# A minibinder against a DUF1036 domain-containing protein

The target was a DUF1036 domain-containing protein from Actinomycetes.

Target sequence: MGLTISNRYSARVYVAIGFSDDSCPNNTGPHIMGWWGIDPGGSALVYANDVNEYSPMWLYVAEAVDGVVWAGQHAAQVPNEAFNRCWSPGISGGYARGFRELYVGDNEDYTLTLTR

Starting binder sequence: GVLVALLTRKEAKELLKGKDSVVVLAPVERPDGRVIEAPVEITKVGKNYFASARDEDDRLVNLQFKD

Co-folded model of the target and the binder:
Amino acid sequence: MGLTISNRYSARVYVAIGFSDDSCPNNTGPHIMGWWGIDPGGSALVYANDVNEYSPMWLYVAEAVDGVVWAGQHAAQVPNEAFNRCWSPGISGGYARGFRELYVGDNEDYTLTLTR
Amino acid sequence: GVLVALLTRKEAKELLKGKDSVVVLAPVERPDGRVIEAPVEITKVGKNYFASARDEDDRLVNLQFKD
């Protein structure tokens, strides 16, 4: 079980995710982390447990090397290199990214497929 | 196509020895199939294990585990 990102787009995509867990105390969540680089046709298991353990609502942002973006309205400052932190407090020196909501329903595992 | 730490999650747990983070020299398989020993940071967040290392462009990225 877990969250798998499948890259069905034609360029390498870098992905960051956000999720609820118990590692972000005092309402500092969700937990956000990135980046996985996934070549066209590839996939990555980015989370290896029940995707509904804490909440079915996830966040993600994905950026292809050709400039195509899968993004939404939840802004956070995040670096271009690997990161692993709680949503709050924010950081300085990162770049604004708009995270998109992902609702995984009642599933214990989920595949997010990136196309277009 | 993804960078793979040639470690299982069980091996990551053993390398951590109860800590939340460790850096080890470990084999990393690149998308072209080459295997290179590289510094890999292993972390545990909740019940989940994560790994990161520098890719061919010297960018720090997350890796997939072997399992």

All structures and binding outcomes here were computed predictions, not experimental measurements.

## The surface around target M33 and W36

The first design changed F to V at position 50, in binder strand 4, and was predicted to improve binding. The phenylalanine had rested on target M33 and W36. Valine kept only M33, while binder V45 gained contact with target N84 and binder N48 lost its hydrogen bond to target Y47. The smaller side chain may have let the sheet settle better. V50 was carried forward.

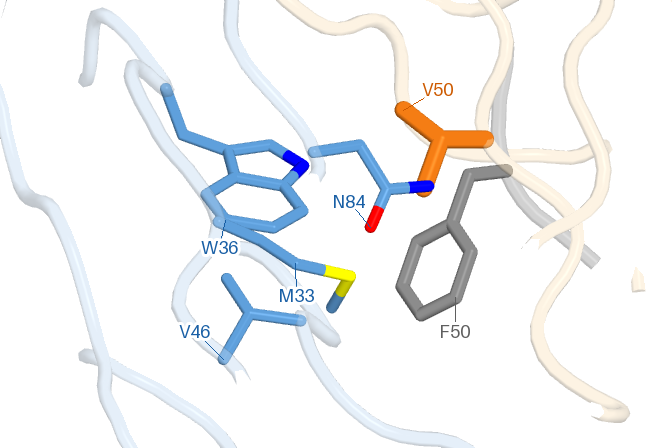
F to V at position 50 near target M33, W36 and N84, with the old side chain gray, the new one orange and target residues blue. Throughout, dashed lines are the polar contacts of just the one model drawn; the description keeps to bonds found in a majority of the models.

Next came N to F at position 62, in strand 5, and Q to I at position 64, in the following loop. This design scored below the best design so far. F62 retained backbone pairing with target W35 and spread onto M33, A82 and F83, but the amide hydrogen bonds to the backbones of target G34 and L45 disappeared. Added hydrophobic contact apparently did not compensate.

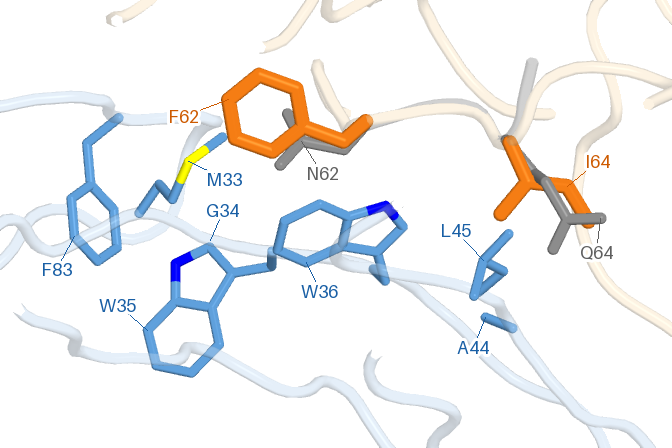
N to F at position 62 and Q to I at position 64, with target G34, W35, W36 and L45.

Changing Q to W at position 64 alone made the design far less likely to bind, by the model. Glutamine had hydrogen-bonded to the backbone of target L45. The indole may have been too bulky there, but the binder could not be placed reliably enough to tell.

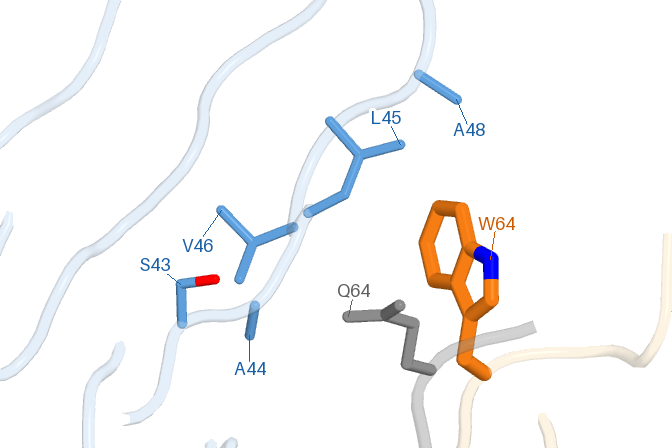
Q to W at position 64, beside target A44, L45 and V46.

In strand 4, N to G at position 48 with V to F at position 50 was predicted to impair binding. Glycine gave up contact with target Y47, phenylalanine touched M33 as valine had, and binder R9 left target A48. New salt bridges from binder D55 and D57 to target R12 seemingly did not offset this.

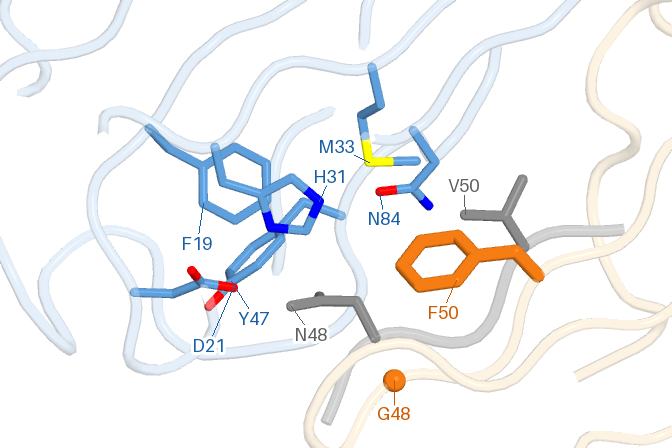
N to G at position 48 and V to F at position 50, with target H31, M33 and Y47.

## Strand 5 and its surroundings

Two substitutions in strand 5, R to K at position 59 and V to K at position 61, left predicted binding about unchanged. R59 had contacted target Y14 and hydrogen-bonded to the backbone of N80. K61 took over both roles while K59 lay against target E81, a handover that may explain the even result. Neither was kept.

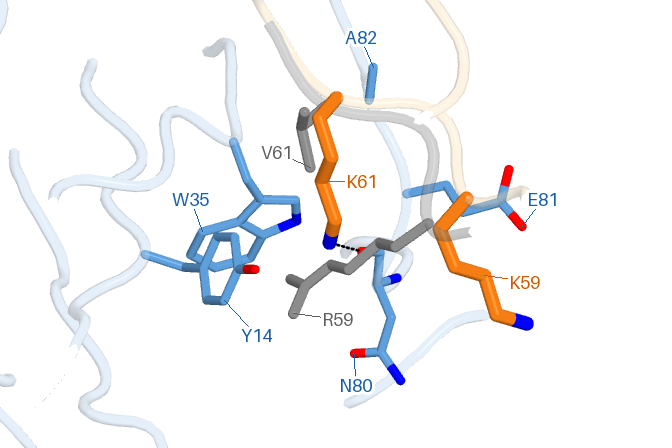
R to K at position 59 and V to K at position 61, near target Y14, N80 and E81.

Combining K to R at position 47, in a loop, with R to I at position 59 was predicted to destabilize the complex. R47 preserved the salt bridge to target E53 and added a backbone hydrogen bond to N49. I59 touched target E81 but gave up Y14 and N80, a plausible cost, though not tested separately.

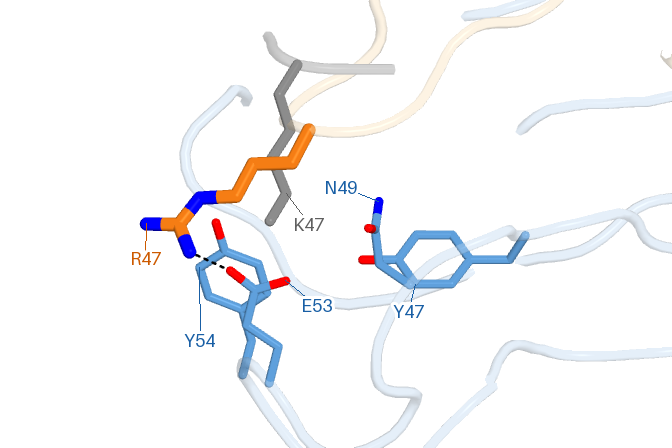
K to R at position 47, with target N49 and E53.

A design with D to E at position 57, in a loop, and L to P at position 60, in strand 5, scored far below the best design so far. No dependable binding arrangement emerged. D57 had only grazed target R12, whereas L60 had paired backbone to backbone with target A82. Proline lacks an amide hydrogen and distorts strands, so it may have broken that pairing.

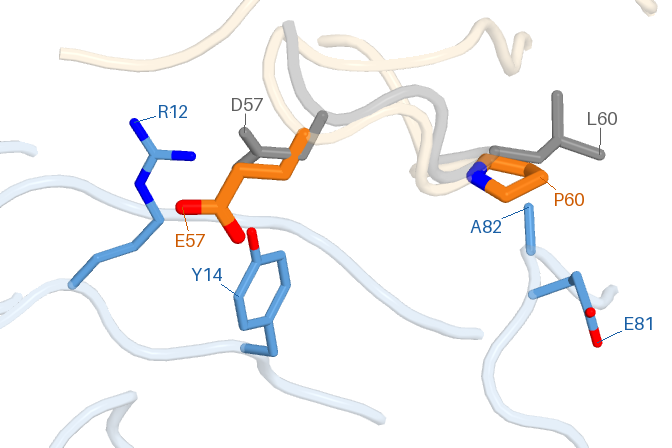
D to E at position 57 and L to P at position 60, near target R12, E81 and A82.

With V to A at position 61, the design was less likely to bind, by the model. Valine had lightly brushed target Y14, W35 and A82, and alanine no longer reached Y14. Such faint contacts explained little; valine's preference for strands may have mattered too.

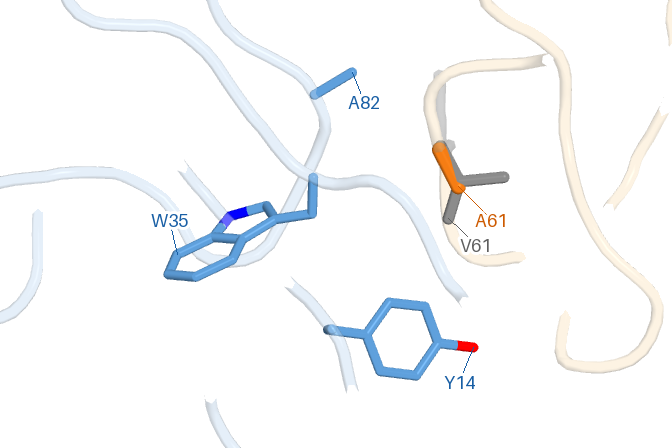
V to A at position 61, with target Y14, W35 and A82.

## The target's F19 patch and A82 edge

The next design changed N to V at position 48 and L to R at position 60, and was predicted to improve binding greatly. Where asparagine had leaned on target Y47, valine nestled against F19, H31 and M33, a patch suited to a nonpolar side chain. R60 kept leucine's contacts with target E81 and A82 and added a backbone hydrogen bond to E81. Their contributions could not be separated, and both were carried forward.

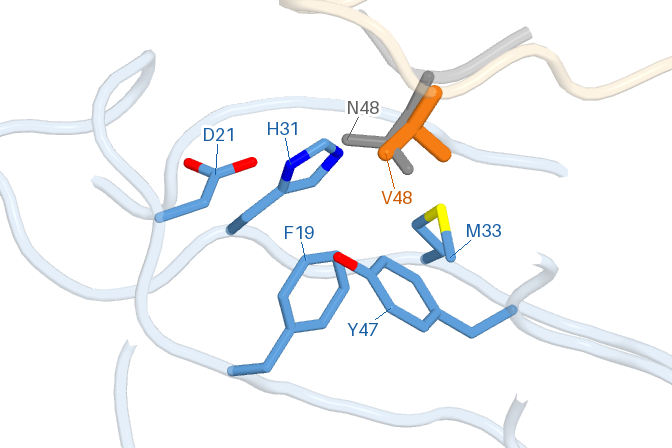
N to V at position 48, among target F19, H31, M33 and Y47.

Pairing R to L at position 9, in helix 1, with R to A at position 60 was predicted to impair binding. L9 lost the helix's contact with target A48. A60 still paired with the backbone of target A82, but lost its packing there and the hydrogen bond to E81. Either shorter side chain could have been responsible.

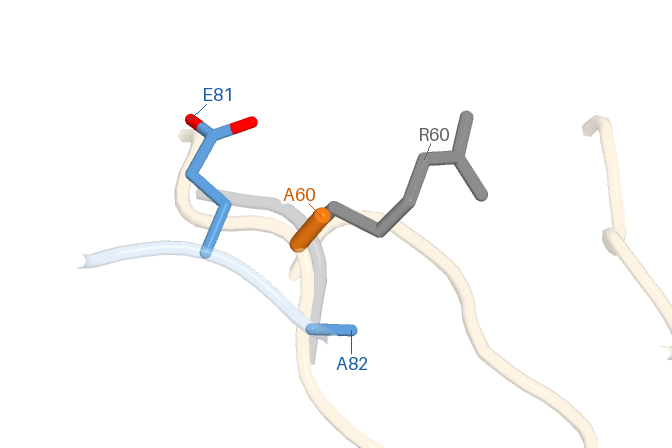
R to A at position 60, beside target E81 and A82.

Changing V to M at position 61 scored about level with the best design so far. Methionine kept target Y14 and reached W35, but binder D55 and R59 lost their contacts with Y14. The gain and losses perhaps cancelled, and valine stayed.

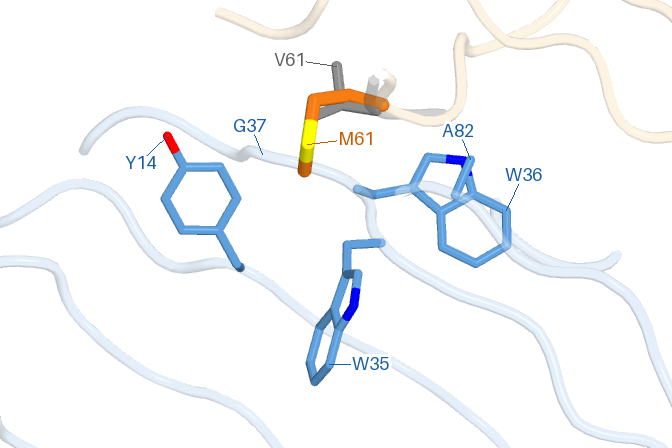
V to M at position 61, with target Y14 and W35.

## Around target N84 and the binder helix

Substituting V to T at position 50 was predicted to stabilize the complex. Valine had touched target M33 and N84. Threonine, similar in shape but carrying a hydroxyl, released M33 and hydrogen-bonded to N84, while binder T43 lost its own bond to that residue. A small polar group seemed to suit the neighboring amide, and T50 was carried forward.

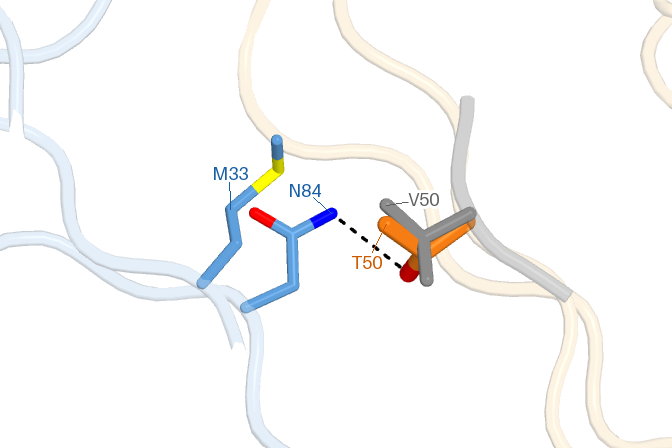
V to T at position 50, with target M33 and N84.

On its own, R to M at position 9 made the design less likely to bind, by the model. Like leucine earlier, methionine did not hold contact with target A48. Gains elsewhere, including a salt bridge from binder D55 to target R12, did not compensate, suggesting that arginine's reach or charge mattered.

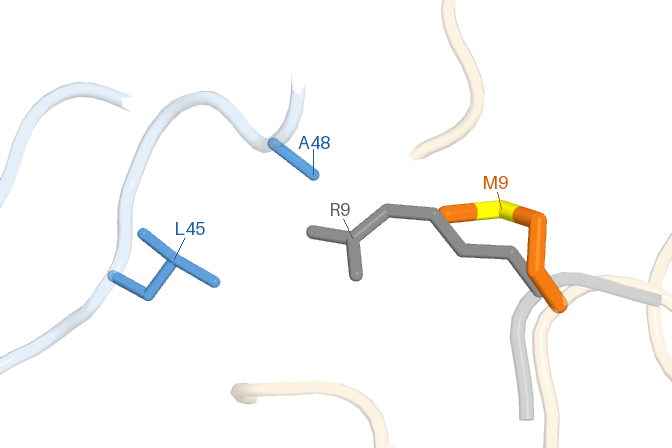
R to M at position 9, near target L45 and A48.

In strand 3, V to N at position 45 made no appreciable difference to predicted binding. Asparagine kept the backbone hydrogen bond to target S23 and the contacts with H31 and N84, adding a hydrogen bond to H31 and contact with R85. Binder V48, however, slipped off target F19, possibly cancelling the benefit. V45 was retained.

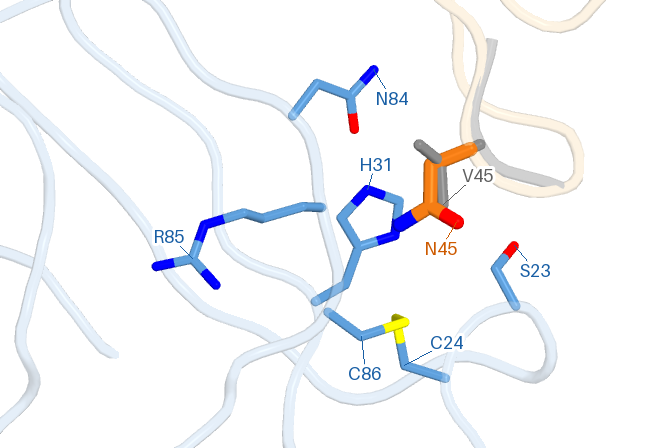
V to N at position 45, with target S23, H31, N84 and R85.

Together, S to Y at position 52, in strand 4, and V to Y at position 61 were predicted to destabilize the complex severely. Serine had scarcely reached target A82; Y52 lay against A82 and F83 and hydrogen-bonded to the N84 backbone. Y61 stayed on target Y14. Yet binder V45, R54 and D55 lost their polar links to target S23, E81 and Y14, respectively, as though the rings had displaced the sheet.

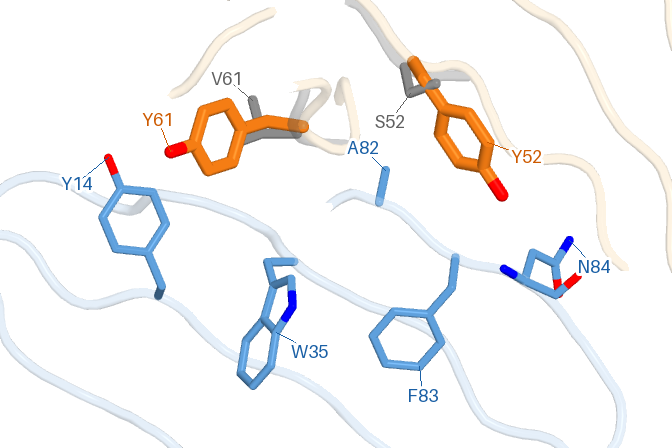
S to Y at position 52 and V to Y at position 61, near target Y14, A82, F83 and N84.

A design combining R to L at position 9 with V to I at position 45 scored far below the best design so far. L9 again lost target A48. I45 kept valine's contacts and added target R85, but, as with asparagine there, binder V48 lost target F19. These losses may have compounded, though they did not fully explain so large a drop.

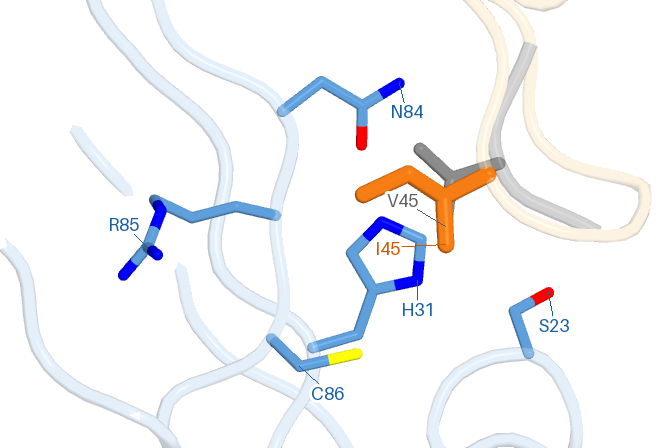
V to I at position 45, with target S23, H31, N84 and R85.

## The whole interface

The best design overall carried N to V at position 48, F to T at position 50 and L to R at position 60. By the model, it was far more likely to bind than the starting design, and its interface was confidently predicted.

Final binder sequence: GVLVALLTRKEAKELLKGKDSVVVLAPVERPDGRVIEAPVEITKVGKVYTASARDEDDRRVNLQFKD

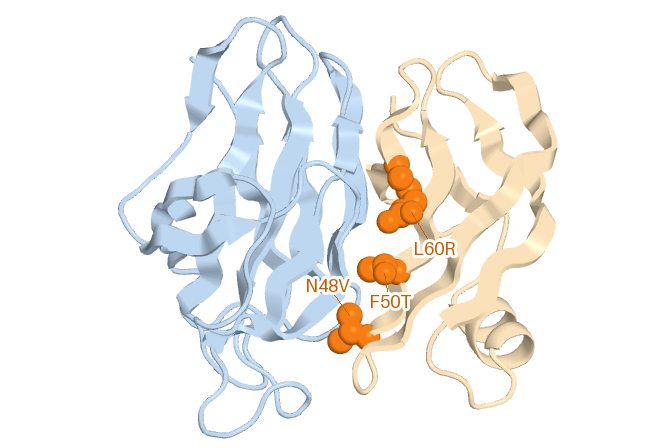
The final complex, with the target pale blue, the binder pale orange and side chains that differ from the start as orange spheres.

The predictions favored an interface carried mainly by binder strands 4 and 5. In strand 4, they preferred a compact nonpolar residue at position 48 against target F19, H31 and M33, although this arrived together with binder R60, and a small hydrogen-bonding residue at position 50 beside target N84. In strand 5, they favored backbone pairing from positions 60 and 62 to target A82 and W35, with amides at position 62 and nearby 64 bonding to the target backbone.

Around that core, the favored design kept binder R9 on target A48, binder R54 paired with target E81, and binder R59 at target Y14 and N80. Valine sufficed at positions 45 and 61. The predictions disfavored nonpolar replacements at position 9, phenylalanine at 50, alanine at 61 and tryptophan at 64, as well as the combinations that put proline at 60 or tyrosines at 52 and 61. Extra local contact generally brought no predicted benefit when it came at the expense of these anchors.